# Mutations in a minibinder against acetaldehyde dehydrogenase

The target is acetaldehyde dehydrogenase from Actinomycetes.

Target sequence: MTSVPIVASISRVVPVPYAEIVASISSKSAGPGARANIDEYTETTSHAIETVGGARRGKAIIILNPADPPMIMRDTVLALVDDPGGVRRDEIVASITAMVGDVSSYVPGYRLKQQVQFAEIPADSPVHTLTDGAHATHQVTVFLEVEGAAHYLPAYAGNLDIMTSAAVRAGEELAR

Starting binder sequence: EYFKGLSPEMVLRIRQILVNQGILKPGAKFNAYADDDDDGKTNVTVEFYDEDLDRYVTFEIFMN

The two are predicted to dock like this:
Amino acid sequence: MTSVPIVASISRVVPVPYAEIVASISSKSAGPGARANIDEYTETTSHAIETVGGARRGKAIIILNPADPPMIMRDTVLALVDDPGGVRRDEIVASITAMVGDVSSYVPGYRLKQQVQFAEIPADSPVHTLTDGAHATHQVTVFLEVEGAAHYLPAYAGNLDIMTSAAVRAGEELAR
Amino acid sequence: EYFKGLSPEMVLRIRQILVNQGILKPGAKFNAYADDDDDGKTNVTVEFYDEDLDRYVTFEIFMN
């Protein structure tokens, strides 16, 4: 959920026919009710990727990671964008970087894990099926982590509505 | 490699997802099998041999 603003940071520059957020969480923190929490997260976040993130189509994906000791929380944002010739690459990267800074002001430890990837989509790539007929030229991949959040699953999953509301407020502010 | 209930396109997407998350090394082999639930959501079980841990590891992926 905290990464929905990253989708918005891309869609404010170029059209985003499809975006997805993949979150890895520790299976060690998955207690009773984990499946219900995962279902709530995926439904709420998929909706927010579209309504707040500005993607035409959005999908949230959860991976239960059995790592021991528990891993830190990691998000990957993948956006398929319409940027003919890739001419807005630097503007997109700058927009993402600025938004990561904004999110870090209310989610301590939120940061880019590594350099944003910007790549042309091959004509034969299976990702073209994800855009539901809309034109996309490039794939943008953003790697995010929250330092010190390895054990947030029960509280984090229980706070999905709070995180969704924060993302909505951030999206409304950006629309101004 | 063994894939059950997954199209070749979905296998490629799952590989990319796992690599991007740092779970699977590029070029590594994995097994996966999908179970579509009653709500149209896809649950994928992924397993592979983790050479650093010297054992098989299993991941669950939940997508809608």

All structures and outcomes here are computed predictions rather than measurements.

## Ile61Arg

Binder Ile61, in strand 4, rests against target Ile63. When binding is modelled for Ile61Arg, the result is a large loss relative to the starting design, which remains the parent. The arginine lies against target Ile61 instead, and binder Met63 and Asn64 lose contacts. This hydrophobic patch probably accommodates charge poorly.

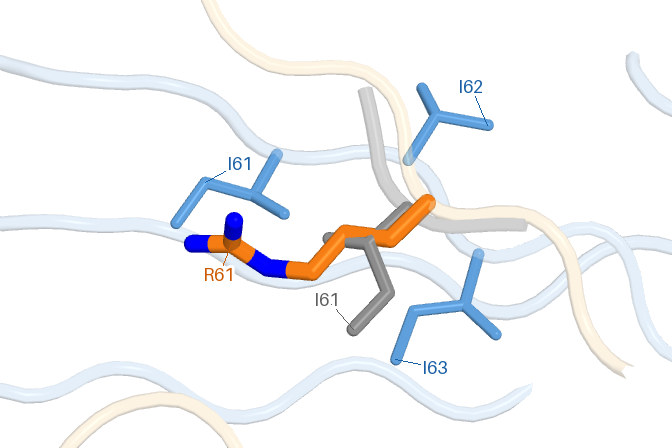
Ile61Arg near target Ile61, Ile62 and Ile63, with the old side chain gray, the new one orange and target residues blue. Throughout, dashed lines are the polar contacts of just the one model drawn; a bond that most other predictions lack is treated as absent in the text.

## Arg13Lys

Binder Arg13, in helix 1, forms a salt bridge with target Glu20 and touches target Leu130. Introduced into the parent, Arg13Lys produces no net change in predicted binding and is not retained. Lysine loses the leucine contact but preserves the bridge, apparently the more important interaction.

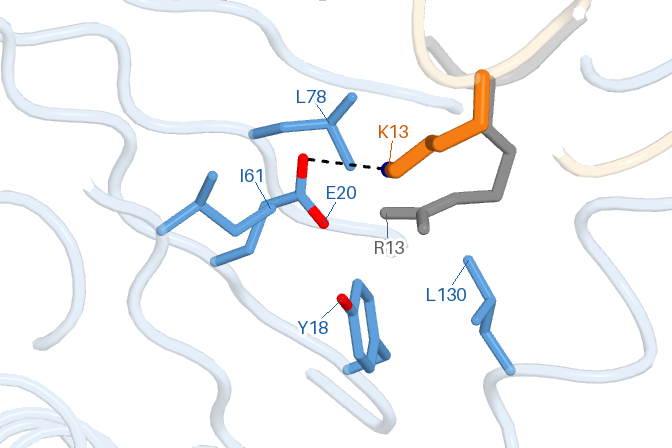
Arg13Lys near target Glu20 and Leu130.

## Ile17Leu + Asn20Gln + Glu60Phe

Binder Ile17 and Asn20, in helix 1, contact target Val22 and Phe143, respectively, while Glu60 shares a backbone hydrogen bond with target Leu64. The mutant's predicted affinity comes out behind the parent's. Leu17 additionally reaches target Ile61 and Ile63, and Phe60 keeps the backbone bond, but Gln20 only grazes the target. Binder Gln21 loses hydrogen bonds to target Val22 and Ser24, a plausible cost attributable to no single mutation.

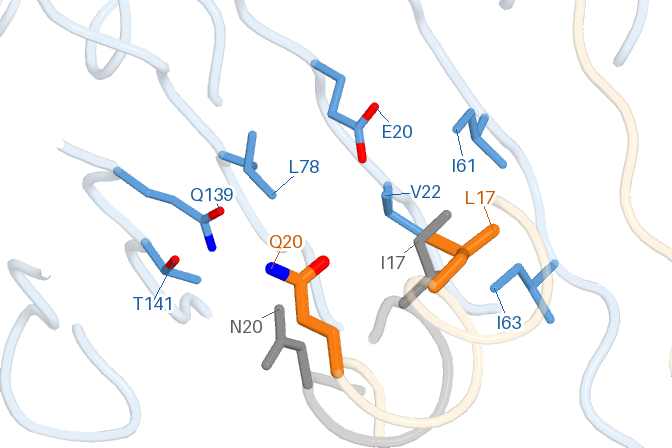
Ile17Leu and Asn20Gln near target Val22, Ile61 and Ile63.

## Gln21Asn + Ile61Asp

Binder Gln21 hydrogen-bonds to target Ser24, Thr76 and the Val22 backbone, and binder Ile61 meets target Ile63. The double mutant is predicted to be a far weaker binder than the parent. It cannot be placed reliably on the target. The shorter amide may fall short of its partners, the aspartate may bury a charge, or both.

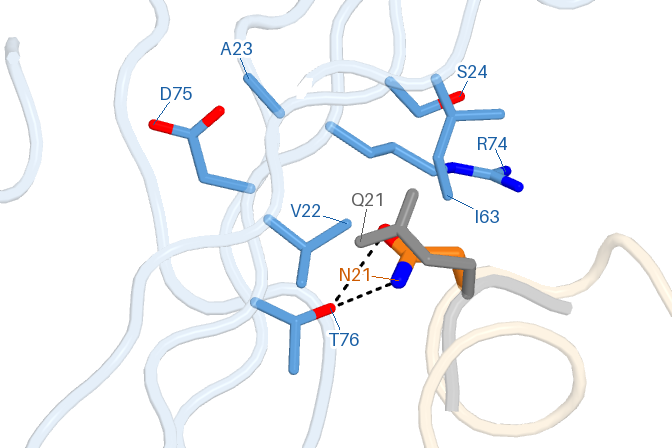
Gln21Asn near target Val22, Ser24 and Thr76.

## Lys41Gln + Glu60Arg

Binder Lys41, in strand 3, forms salt bridges with target Asp39 and Glu43, and Glu60 pairs with target Leu64. The model estimates that these mutations leave binding essentially unchanged, and the parent stands. Gln41 hydrogen-bonds to target Thr42 instead, suggesting that the bridges are replaceable. Arg60 keeps the backbone bond despite its reversed charge.

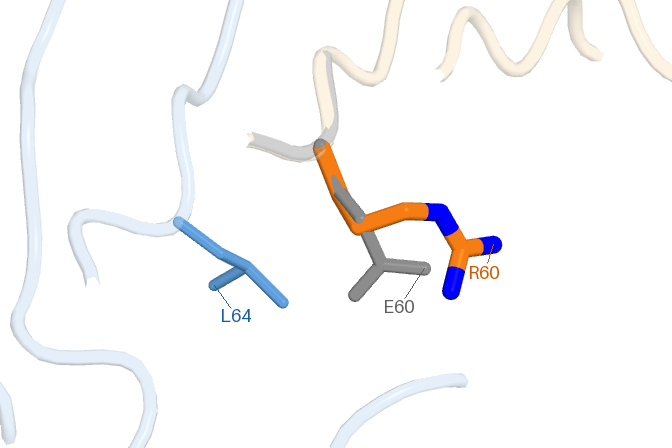
Glu60Arg beside target Leu64.

## Ile23Asn + Phe62Gln

Binder Ile23, in a loop, touches target Ile63, while Phe62 lies against target Arg35, Ile38, Ile62 and Leu64. Modelling this pair gives a loss in binding relative to the parent. Asn23 makes only glancing contact. Gln62 keeps a backbone bond to target Ile62 and hydrogen-bonds to target Asp39, but gives up the ring's packing. The polar replacements probably leave hydrophobic surface poorly covered.

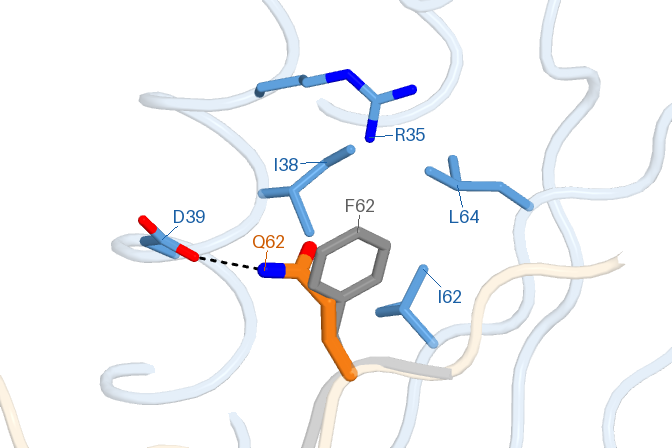
Phe62Gln near target Arg35, Ile38, Asp39, Ile62 and Leu64.

## Glu9Phe + Asp54Gly

Binder Glu9, in helix 1, touches target Pro126, whereas Asp54 has no persistent partner. Together, the mutations produce a gain in predicted binding, and this mutant becomes the parent. Phe9 covers target Pro126, Val127 and Leu130, the last of which binder Arg13 relinquishes. Gly54 remains out of contact. An aromatic ring on this nonpolar helical surface is the likelier explanation, although neither mutation is tested alone.

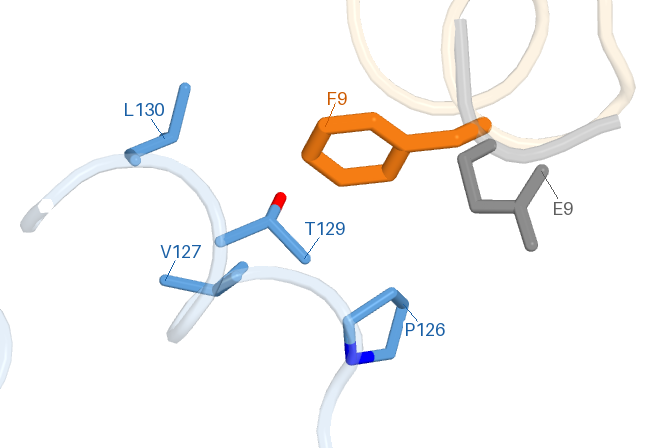
Glu9Phe near target Pro126, Val127 and Leu130.

## Glu60Leu

Binder Glu60, in strand 4, touches target Leu64 and bonds to its backbone. The computed affinity of Glu60Leu comes out even with that of the parent, which is kept. Both interactions persist, consistent with a position that contributes mainly through its backbone.

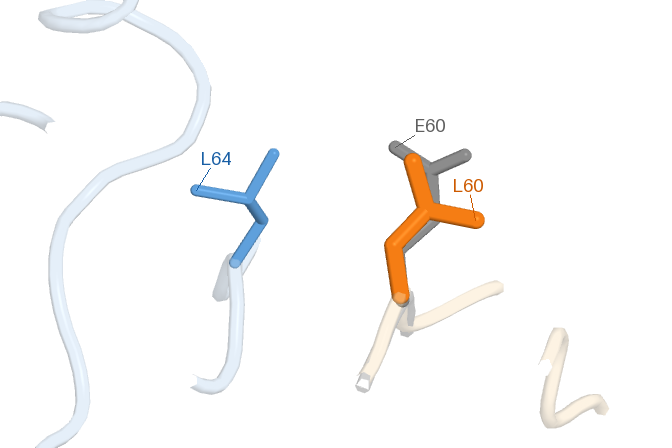
Glu60Leu beside target Leu64.

## Asn20Leu + Phe59Leu + Glu60Leu

In the parent, Asn20 contacts target Thr76 and Phe143, Phe59 spans target Ile63, Asn65 and Pro66, and Glu60 pairs with target Leu64. The triple mutant is predicted to bind neither more strongly nor more weakly, and is set aside. Leu20 adds target Thr141, Leu59 keeps only target Ile63, and Leu60 preserves the pairing. Small gains and losses may cancel.

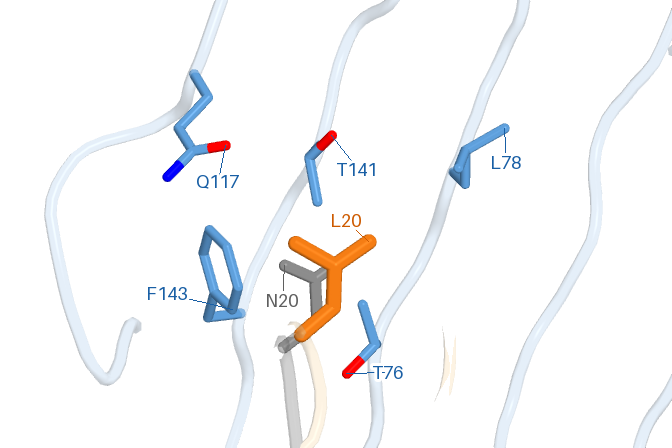
Asn20Leu near target Thr76, Thr141 and Phe143.

## Arg13Tyr

The parent's Arg13 forms a salt bridge with target Glu20. The model estimates that Arg13Tyr greatly diminishes binding. Tyrosine hydrogen-bonds to target Tyr18 and Glu20, but the bridge is gone, and binder Phe9 loses target Val127. Since lysine is tolerated, positive charge seems important here, although the ring's bulk may also interfere.

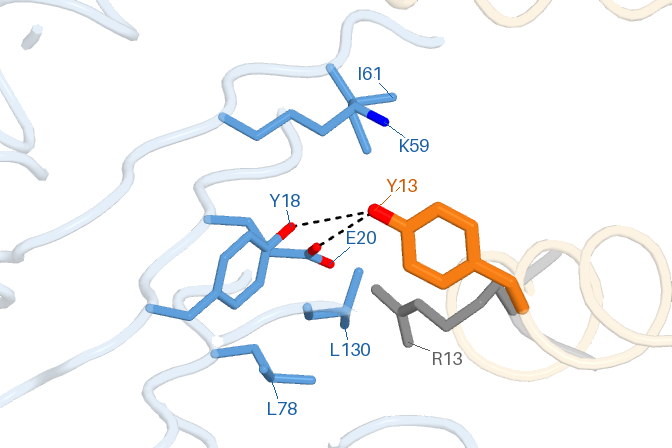
Arg13Tyr near target Tyr18 and Glu20.

## Phe59Val

Binder Phe59, in strand 4, lies across target Ile63, Asn65 and Pro66. Modelled binding for Phe59Val shows a gain over the parent, and the mutation is carried forward. Valine keeps the first two partners but loses the proline, so contacts do not explain the gain. Its β-branched side chain may better support the strand.

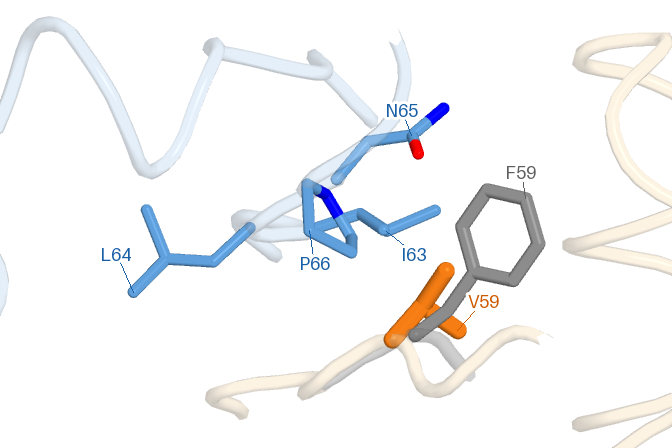
Phe59Val near target Ile63, Asn65 and Pro66.

## Ile17Arg + Gly22Glu + Asp39Lys

Binder Ile17 touches target Val22, while binder loop residues Gly22 and Asp39 make no lasting contact. Introduced together, the mutations raise predicted binding and establish a new parent. Arg17 forms a salt bridge with target Glu20 while lying against target Val22 and Ile61. Glu22 bridges to target Arg74 and Lys113, and Lys39 remains unengaged. Charge complementarity probably underlies the gain, though individual contributions are unresolved.

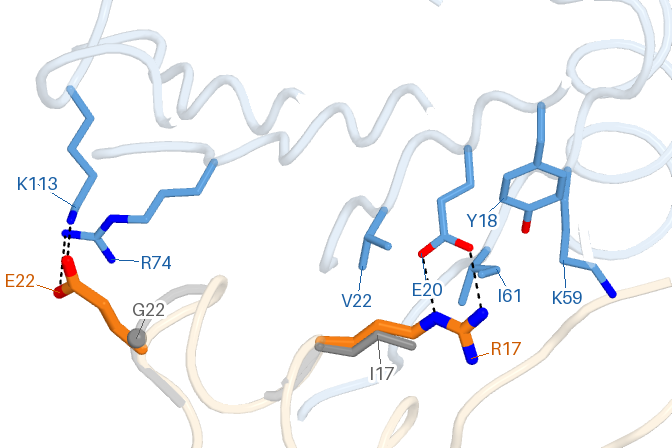
Ile17Arg and Gly22Glu near target Glu20, Val22, Arg74 and Lys113.

## Asp35Glu

Binder Asp35, in strand 2, has no regular target partner. The predicted affinity of Asp35Glu is level with the parent's, and it is not adopted. Glutamate keeps the charge and likewise finds no partner.

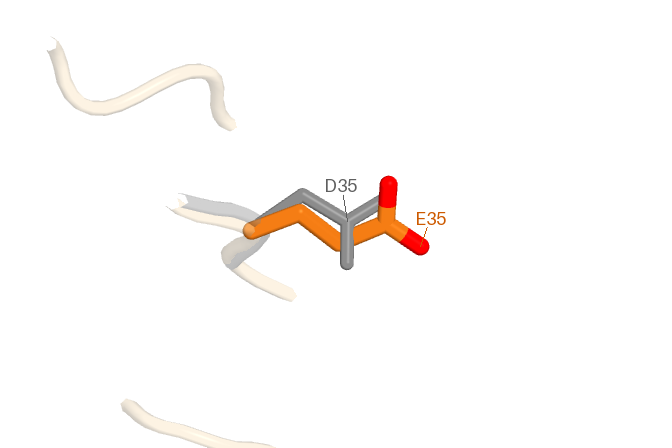
Asp35Glu, with no target residue close enough to draw.

## Leu6Met + Asp38Glu

Binder loop residues Leu6 and Asp38 do not consistently touch the target. This mutant is predicted to be neither stronger nor weaker as a binder, so the parent stays. Neither replacement engages the target, which probably explains the indifference.

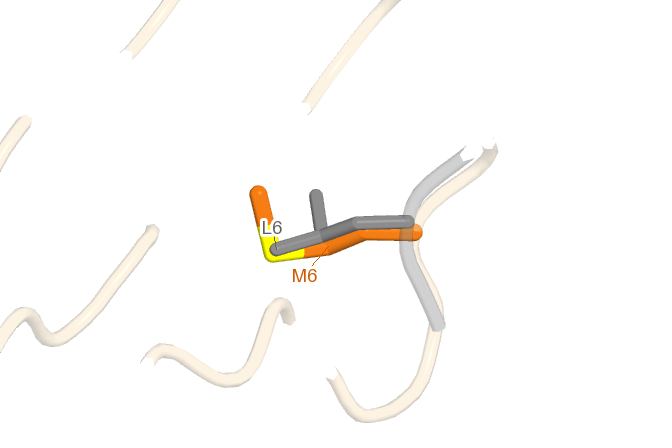
Leu6Met, with no target residue within drawing range.

## Asp38Glu + Lys41His

Binder Asp38 lacks a partner, and Lys41 now rests against target Asp39. The model estimates no appreciable change in binding, and the pair is dropped. Glu38 stays free, while His41 keeps that contact and hydrogen-bonds to target Glu43. Position 41 appears to accept varied polar residues.

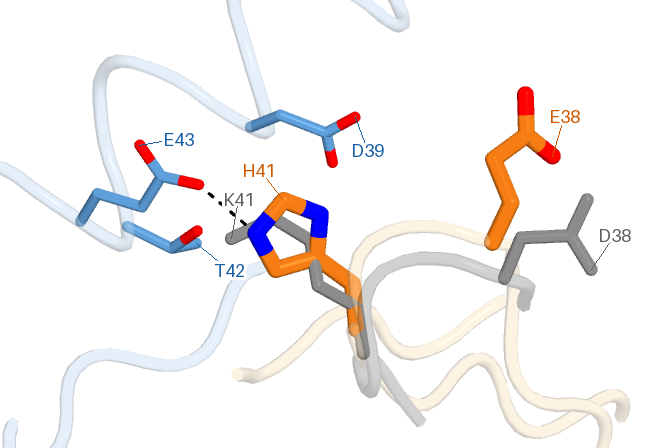
Lys41His and Asp38Glu near target Asp39, Thr42 and Glu43.

## Asn20Leu + Glu60Phe

Binder Asn20 meets target Thr76 and Phe143, and Glu60 bonds to the backbone of target Leu64. Modelling shows a loss in binding relative to the parent. These contacts survive, but binder Gln21 and Glu22 lose some contact with target Arg74 and Lys113, respectively. Both mutants containing Glu60Phe are predicted to bind more weakly, yet both also alter position 20, leaving the cause uncertain.

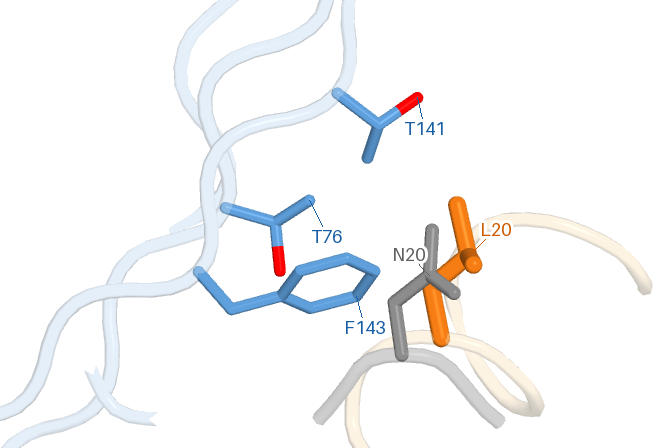
Asn20Leu near target Thr76, Thr141 and Phe143.

## Phe9Tyr + Ile23Leu + Val59Ala

Binder Phe9 covers target Pro126, Val127 and Leu130, Ile23 touches target Ile63, and Val59 now only brushes target residues 63–66. The combination produces a large loss in predicted binding. Tyr9 loses target Leu130, Leu23 adds target Asn65 and Met71, and Ala59 remains marginal. Binder Gln21 also loses its bonds to the target backbone. The added hydroxyl, a shifted loop or a less stable strand could each contribute.

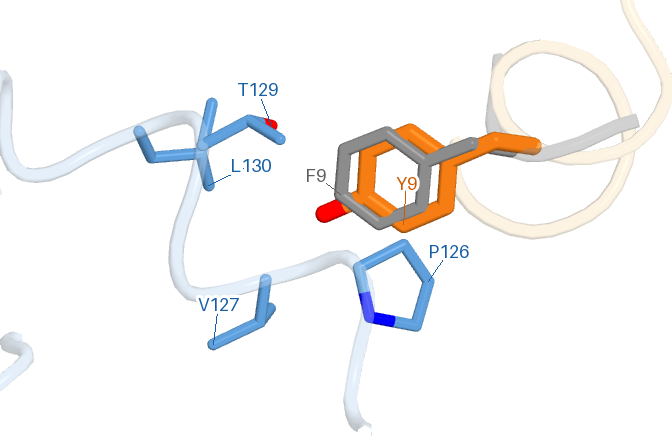
Phe9Tyr near target Pro126, Val127 and Leu130.

## Leu12Arg + Leu53Lys + Thr58Ile

Binder Leu12 and Leu53 make no sustained contact, and Thr58 skims target Pro66. The mutant's predicted affinity comes out even with the parent's, and it is not retained. Arg12 grazes target Pro126, and Lys53 and Ile58 graze target Pro66, probably too lightly to matter.

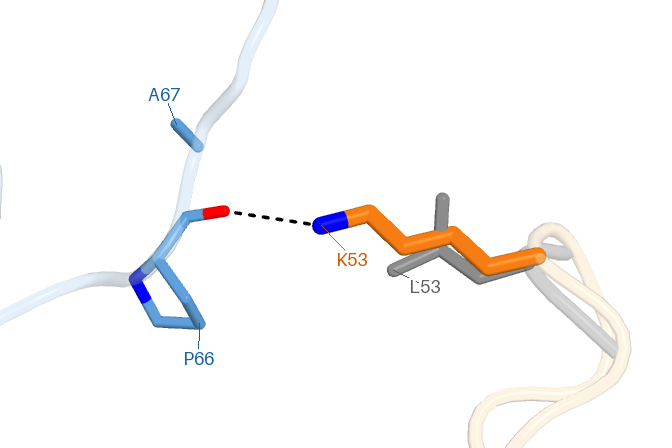
Leu53Lys near target Pro66 and Ala67.

## The resulting design

The best design carries Glu9Phe, Ile17Arg, Gly22Glu, Asp39Lys, Asp54Gly and Phe59Val. It is predicted to bind far better than the starting design, with a confidently modelled interface.

Final sequence: EYFKGLSPFMVLRIRQRLVNQEILKPGAKFNAYADDDDKGKTNVTVEFYDEDLGRYVTVEIFMN

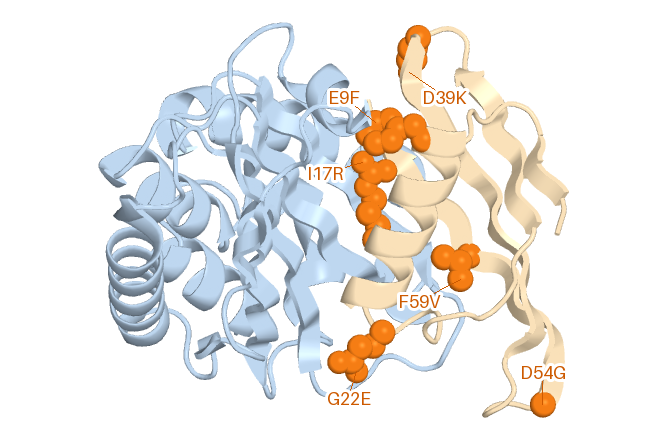
The final complex, with the target pale blue, the binder pale orange and side chains that differ from the start as orange spheres.

## What the predictions favor

The predictions favor a binder strand paired with the backbone of target Ile62 and Leu64, with hydrophobic binder residues Ile23, Ile61 and Phe62 covering the surrounding surface. Valine is preferred to phenylalanine at binder position 59, while position 60 tolerates glutamate, arginine or leucine.

Along binder helix 1 and the following loop, they favor Phe9 against target Pro126, Val127 and Leu130, a positive residue at 13 facing target Glu20, and Gln21 bonding to target Val22, Ser24 and Thr76. Arg17 near target Glu20 and Glu22 near target Arg74 and Lys113 are supported as part of a combination.

The clearest changes to avoid are arginine at binder position 61 and tyrosine at 13. Evidence from combined mutations also cautions against polar residues at 23 and 62, shortening Gln21, aspartate at 61, phenylalanine at 60, and combining Tyr9, Leu23 and Ala59.